Scientist: The target is a STAS domain-containing protein from Bacilli. Where does our minibinder sit on it?

Colleague: Its two helices lie across a site made of a helical stretch, a strand and nearby loops. The structures and binding effects we discuss are all computed, not measured.

Scientist: Here is the target: MAKMQIQIEKDSNEIKYISILRKNTKKSISEIRELINNKDFLLSYNLLEIDELLEMKKIVGILLDAGAKVHLFEDNREVSIELLNNLIESHFDTQRYREEIDEQRFKED

And the starting binder: MSAERRYLIERLARYTASLADHKRAFRAASRRVAAGDDSPETIRERKNALRMVFLFTREIRKILRKLRQ

The two are predicted to dock like this:
């Protein structure tokens, strides 16, 4: 399953992060606090859905601006924040090479 | 070994594992398509796995270039 996840480090600005996450997700204050304390994933979005990737980019941006140390994961494996941008870019890339590869492998299969 | 180099080697290991996982997903979805599963979900899974293979291939090449300097 292709999931993109985030986690943040607990610090003295936690109240600010909780406010951001409550406003931008459907999670309760107590749920968000528990996730931060347990170092659990705050968001787990589908890599197949560009709208979810763009929503994650928005939330991550707001958290970074608030001073949060954000950790990004691809299927439970930590990746750079830049990878999220590259993934979004790859969705909108001209897909000639990818379409050509897909077409060839589909025929050969 | 510098901290920057150690960081890049660790990231390389993680991205290599991600690439291997997505190659497996692509092969599995391709086998389902070849067996006649043309559902929209399977077609999308196959295309997404291939996209991830290309993404991680490019990222690994960037890391290797940095390690070479």
């Amino acid at each position: 399953m292709a999931k993109m996840q985030i986690q943040i480090e607990k610090d003295s600005n936690e109240i600010k992060y909780i406010s951001i996450l409550r406003k931008n997700t459907k999670k309760s204050i107590s749920e968000i606090r528990e996730l931060i304390n347990n170092k659990d994933f705050l968001l787990s979005y589908n890599l197949l859905e560009i709208d979810e990737l763009l929503e994650m980019k928005k939330i991550v941006g707001i958290l970074l601006d608030a001073g949060a140390k954000v950790h990004l994961f691809e299927d439970n494996r930590e990746v750079s924040i830049e990878l999220l941008n590259n993934l979004i870019e790859s969705h909108f890339d001209t897909q000639r090479y990818r379409e050509e590869i897909d077409e060839q492998r589909f025929k050969e299969d | 070994m510098s901290a920057e180099r150690r960081y890049l080697i660790e990231r390389l290991a993680r991205y290599t594992a991600s690439l291997a996982d997505h190659k497996r997903a692509f092969r599995a979805a391709s086998r389902r398509v070849a067996a006649g599963d043309d559902s929209p979900e399977t077609i999308r899974e196959r295309k997404n796995a291939l996209r991830m293979v290309f993404l991680f291939t490019r990222e690994i090449r960037k890391i290797l270039r940095k390690l070479r300097q």

On binder helix 2, R51 rests against target S90 and E59 hydrogen-bonds to target N86. Do R51→I and E59→Y together favour binding or disfavour it?

Colleague: They are predicted to disfavour it, and no reliable pose emerges. Losing the N86 bond may contribute, but the two effects can't be separated.

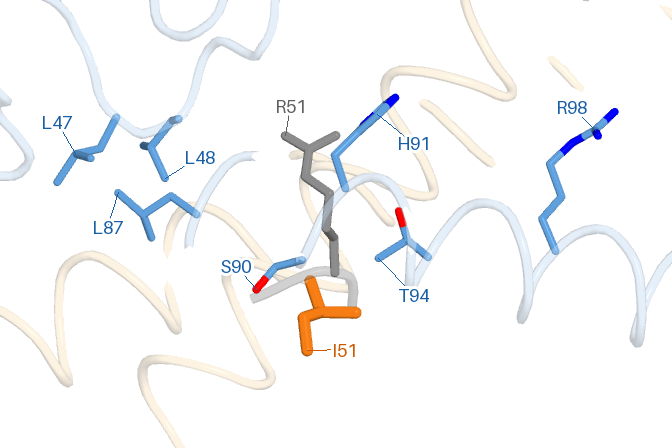
R51→I near target L87, S90 and H91, with the old side chain gray, the new one orange and target residues blue. The close-ups each come from a single predicted structure, whose polar contacts are dashed; only those that persist from model to model count as bonds in the text.

Scientist: Binder L55, on helix 2, touches target L83, N86 and L87. Does L55→A improve binding?

Colleague: No, predicted binding stays about the same, and we keep leucine. Alanine still reaches both target leucines, which may suffice. Elsewhere, binder R51 leaves target S90, and binder D21 nears the like-charged target D75.

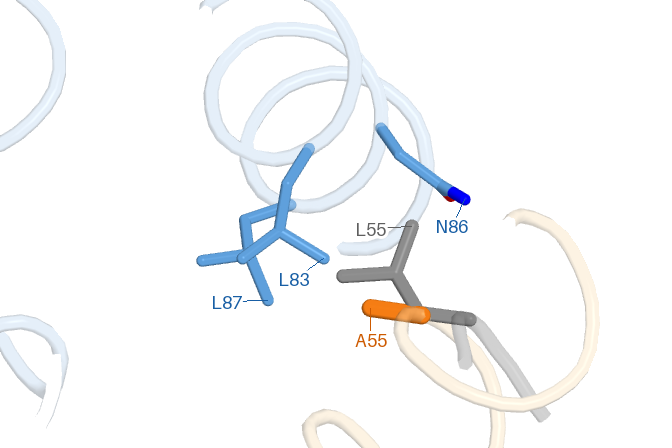
L55→A with target L83, N86 and L87.

Scientist: Its neighbour F56 lies against target E74 and L83. Should F56→M be avoided?

Colleague: Yes, modelled binding drops. The variant can't be placed confidently, but a flexible methionine may fill that space less well than a flat, rigid ring.

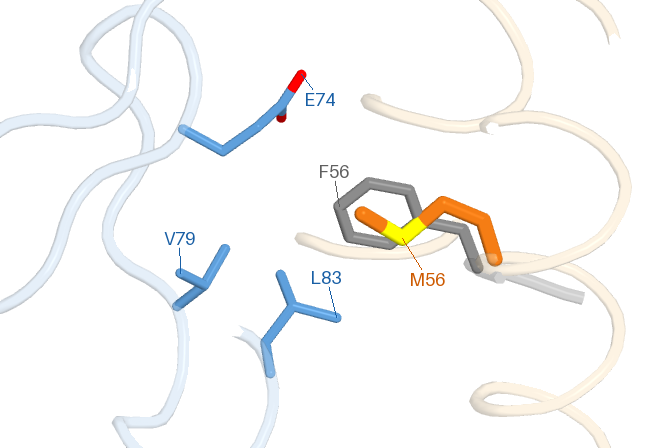
F56→M beside target E74, V79 and L83.

Scientist: Binder R51 touches target S90, and M52 touches target L47 and L87. Does R51→S with M52→N help or hurt?

Colleague: It hurts predicted binding and leaves the pose uncertain. Polar asparagine probably suits two leucines poorly, although the serine could also be responsible.

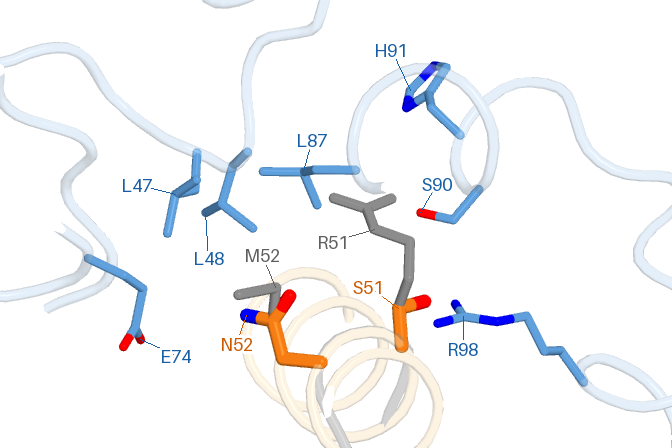
R51→S and M52→N overlaid on the earlier pose, near target L47, L87 and S90.

Scientist: On binder helix 2, R44 forms a salt bridge with target E49. Does R44→P make it bind better?

Colleague: No, it is expected to bind worse, with no dependable placement. Proline can't form that bridge and lacks the backbone NH a helix uses, so either loss could matter.

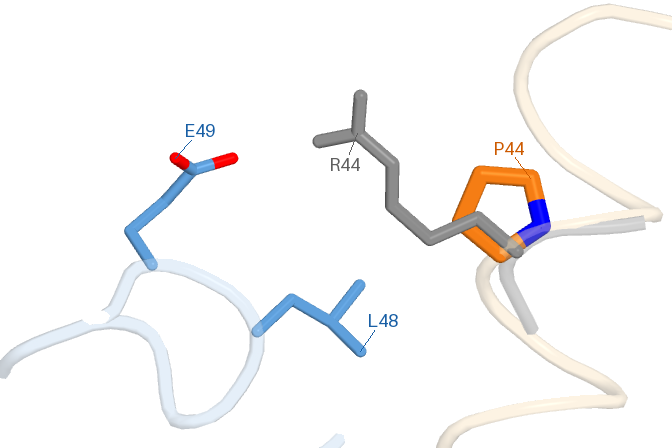
R44→P overlaid on the earlier pose, beside target L48 and E49.

Scientist: Binder R46, also on helix 2, has no consistent partner, while M52 meets target L47 and L87. Should we avoid R46→S with M52→S?

Colleague: Yes, computed binding falls, and the new contacts are uncertain. I suspect the loss of methionine's nonpolar bulk, though neither substitution is isolated.

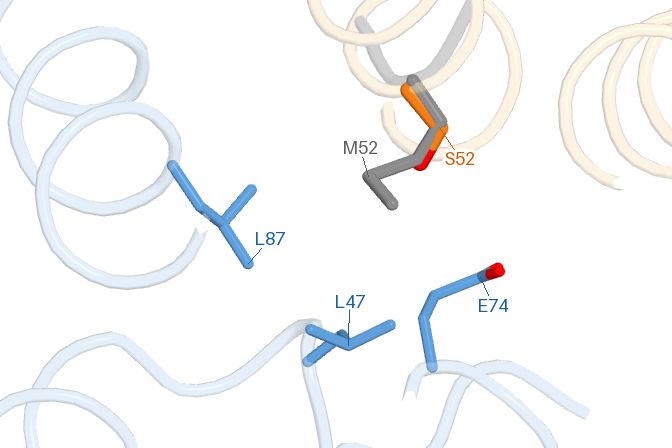
M52→S overlaid on the earlier pose, with target L47, E74 and L87.

Scientist: R11, on binder helix 1, touches target S80, and R51 touches target S90. Is R11→T with R51→E favourable or unfavourable?

Colleague: Unfavourable in the prediction, with no trustworthy pose. The pair removes two positive charges and adds a negative one, but no contacts show whether that is the cause.

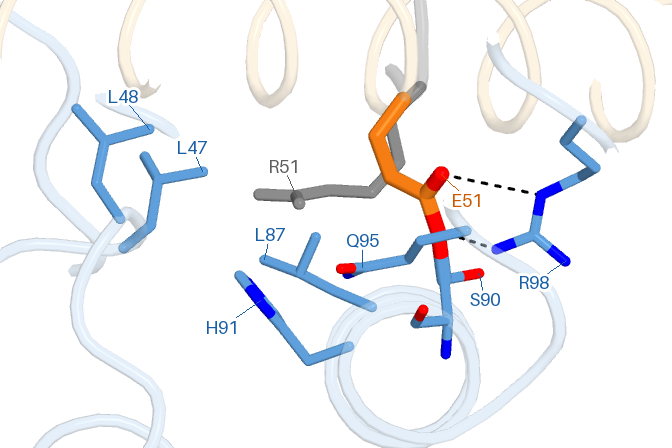
R51→E near target S90, H91 and R98.

Scientist: F54, on binder helix 2, sits against target Y97, R98 and I101. Does F54→A strengthen binding?

Colleague: Yes, predicted binding goes up, and this becomes the working design. Alanine makes no lasting contact, but binder K23 and F26 now meet target F106. Perhaps the bulky ring hinders a better overall fit.

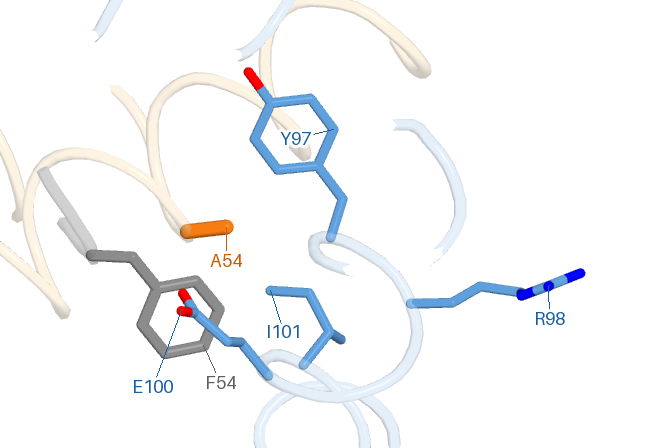
F54→A with target Y97, R98 and I101.

Scientist: Binder R51 now hydrogen-bonds to target S90 and also touches H91 and Y97. A17, on binder helix 1, touches target R77. Should A17→L with R51→H be avoided?

Colleague: Yes, expected binding drops, and the pose is unresolved. Leucine might crowd R77, or the shorter histidine might miss arginine's partners.

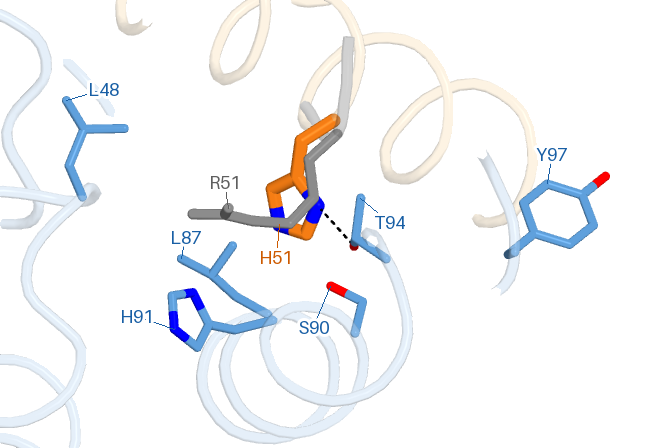
R51→H beside target S90, H91 and Y97.

Scientist: H22, on binder helix 1, hydrogen-bonds to target E74. Does H22→F favour binding or disfavour it?

Colleague: It strongly disfavours predicted binding. No convincing pose remains, plausibly because phenylalanine offers the carboxylate no hydrogen bond.

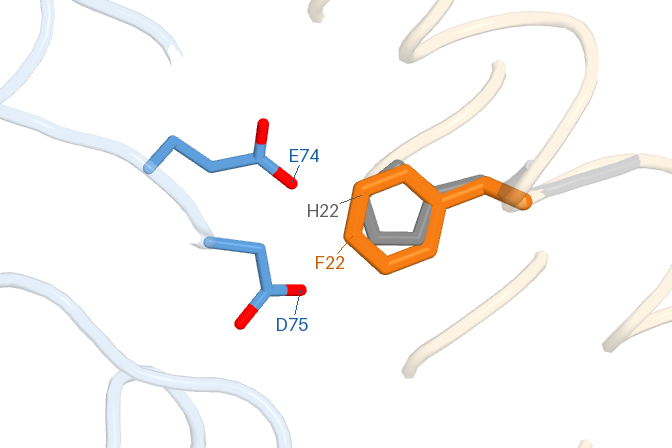
H22→F overlaid on the earlier pose, near target E74 and D75.

Scientist: On the same helix, R14 touches target E78 and hydrogen-bonds to its backbone. Does R14→Y give better binding?

Colleague: No, modelled binding is far worse, without a reliable placement. Tyrosine probably can't reproduce arginine's flexible reach and positive charge beside this acidic stretch.

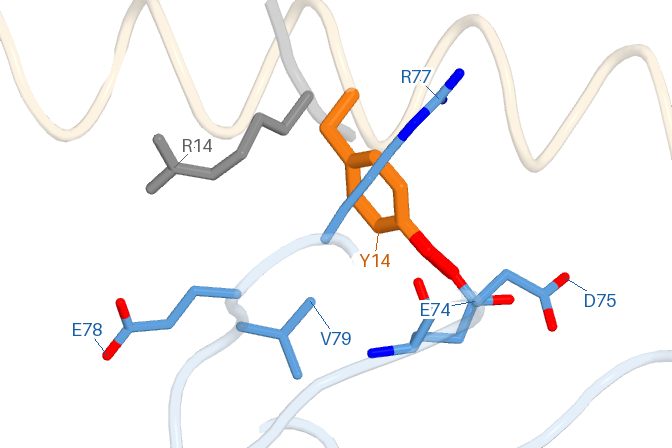
R14→Y with target D75, R77 and E78.

Scientist: Binder L55 still meets target L83, N86 and L87. Is L55→S one to avoid?

Colleague: Yes, predicted binding falls, and the contacts are unclear. Since alanine is tolerated in the starting design, serine's polarity or weaker helix preference seems likelier to matter than its size.

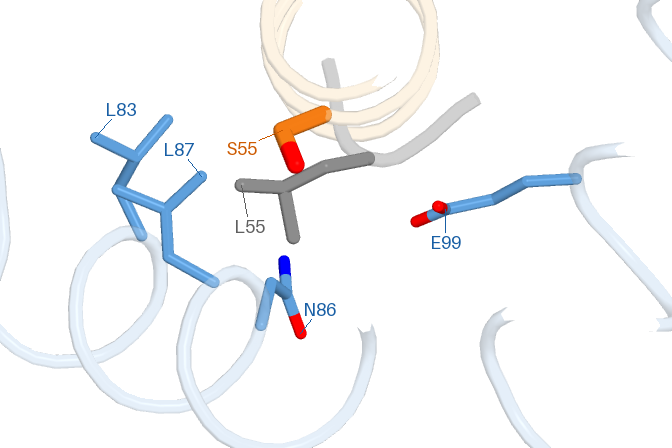
L55→S near target L83, N86 and L87.

Scientist: On binder helix 1, D21 forms a salt bridge with target R77, and R27 grazes target F106 and D109. Does D21→P with R27→K help or hurt?

Colleague: It hurts greatly in the prediction, leaving no credible pose. Proline removes the bridge and may distort the helix, making it a likelier cause than the conservative lysine, though that is unproven.

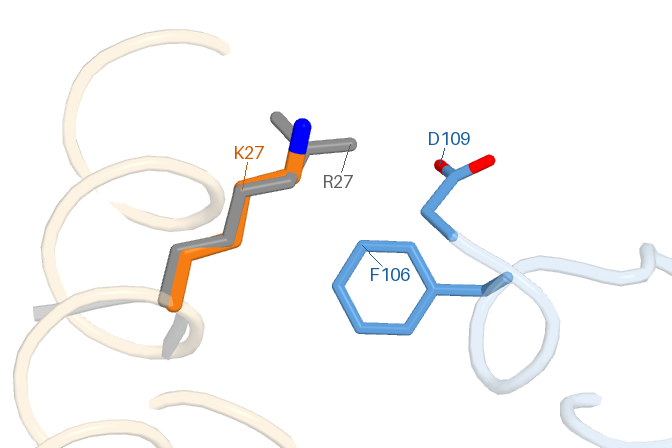
R27→K overlaid on the earlier pose, beside target F106 and D109.

Scientist: Binder R51 has its hydrogen bond to target S90 and its contacts with H91 and Y97. Does R51→M improve binding?

Colleague: Yes, computed binding rises sharply, and it joins F54→A in the working design. The pose shifts, with methionine against target S90 and H91, and binder R14 against target R77. An uncharged, flexible, unbranched chain may fit best here. The earlier replacements at this position all come paired with other substitutions, so they aren't clean comparisons.

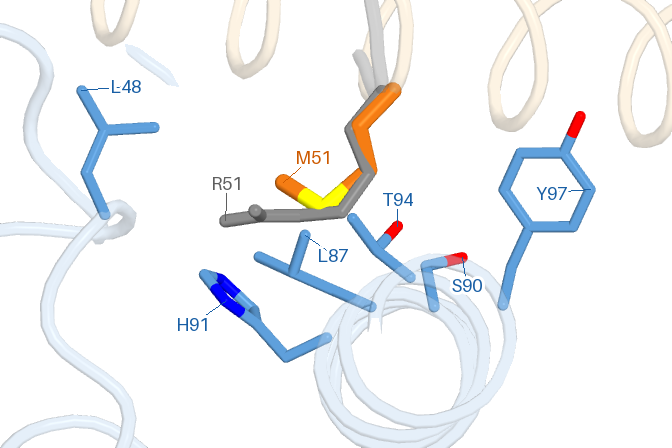
R51→M with target S90, H91 and Y97.

Scientist: Binder D21 pairs with target R77, and L55 touches target L83, N86 and L87. Should D21→P with L55→F be avoided?

Colleague: Yes, predicted binding drops steeply, and placement is uncertain. Both variants containing D21→P fare very badly, which suggests the proline, but crowding by phenylalanine remains possible.

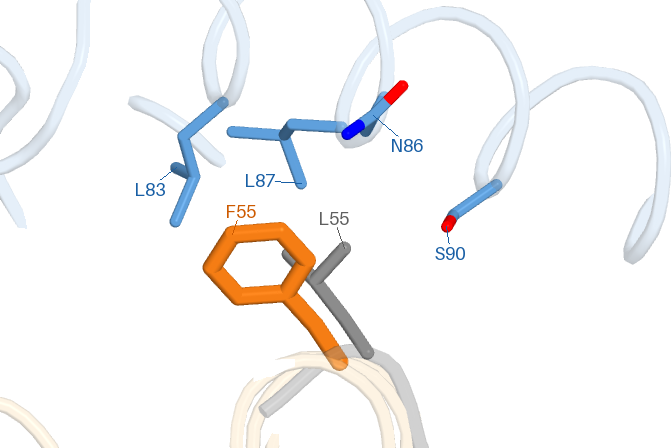
L55→F overlaid on the earlier pose, near target L83, N86 and L87.

Scientist: Binder R11 touches target S80, and A17 touches target R77. Do R11→H and A17→E favour binding or disfavour it?

Colleague: Neither, it seems from the prediction, so the working design stands. Histidine meets target V79 and S80, and glutamate forms a salt bridge with R77. Binder R14 loses its bond to the backbone of target E78, perhaps offsetting those gains.

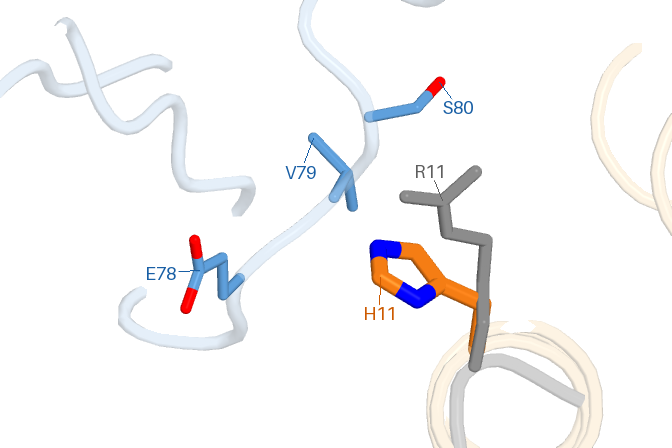
R11→H beside target E78, V79 and S80.

Scientist: With binder R11 against target S80, and N48 on binder helix 2 against target L48, does R11→L plus N48→G bind better?

Colleague: Yes, modelled binding goes up, and both enter the working design. Leucine meets target V79, while glycine only brushes L48. In the shifted pose, binder R44 bonds to the backbone of target L48 and regains its bridge to E49, and binder E59 reaches target L83. Nonpolar contact at V79 and extra room near L48 could each contribute.

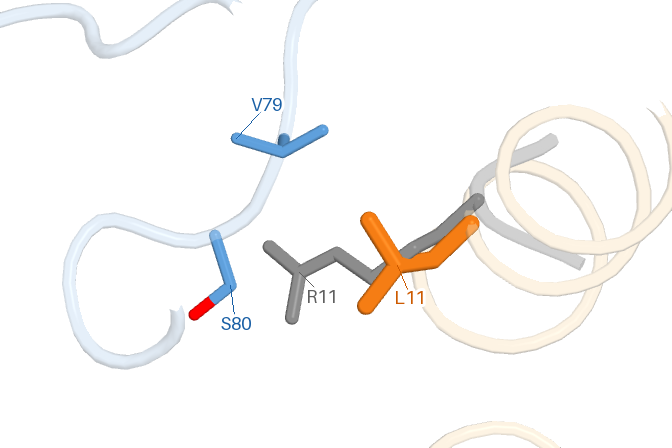
R11→L with target V79 and S80.

Scientist: K47, on binder helix 2, lies near target R98, another positive charge. Should K47→Q be avoided?

Colleague: Not necessarily; it's predicted to be neutral, and lysine stays. Glutamine has no persistent target contact. The repulsion it removes may simply be weak.

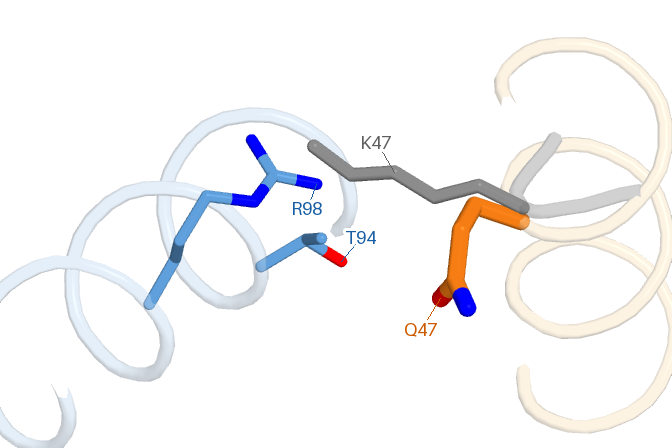
K47→Q near target T94 and R98.

Scientist: Which design comes out best overall?

Colleague: The one carrying R11→L, N48→G, R51→M and F54→A, with predicted binding far better than the start and a confidently modelled interface. Its sequence is: MSAERRYLIELLARYTASLADHKRAFRAASRRVAAGDDSPETIRERKGALMMVALFTREIRKILRKLRQ

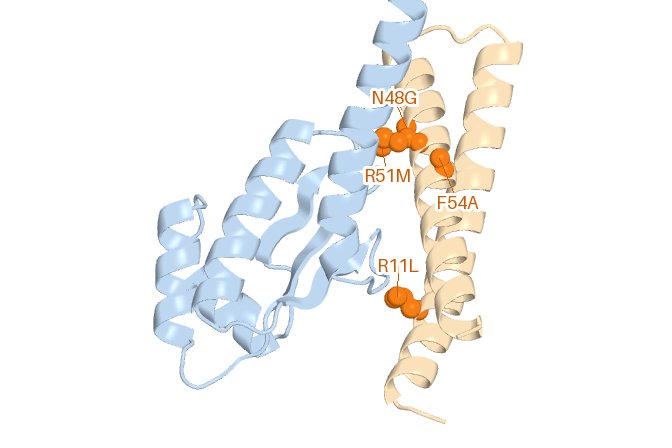
The final complex, with the target pale blue, the binder pale orange and side chains that differ from the start as orange spheres.

Scientist: So what does this target want from a binder?

Colleague: On helix 1, the predictions favour polar partners for the target's strand and loop: binder H22 for target E74, D21 for target R77, and an arginine at binder position 14. Binder S18 hydrogen-bonds to both of those target residues and Y15 lies against target V79 and L83, though neither is varied here.

On helix 2, they favour nonpolar side chains: binder M51 against target S90 and H91, M52 against target L47 and L87, F56 against target L83, and leucine or alanine at binder position 55. Alanine beats phenylalanine at binder position 54, and binder R44 supplies a positive partner for target E49. Binder L11 and G48 are favoured as a pair.

The predictions argue against proline in either helix, phenylalanine at binder position 22, tyrosine at 14, methionine at 56, and small polar residues at 55 and probably 52.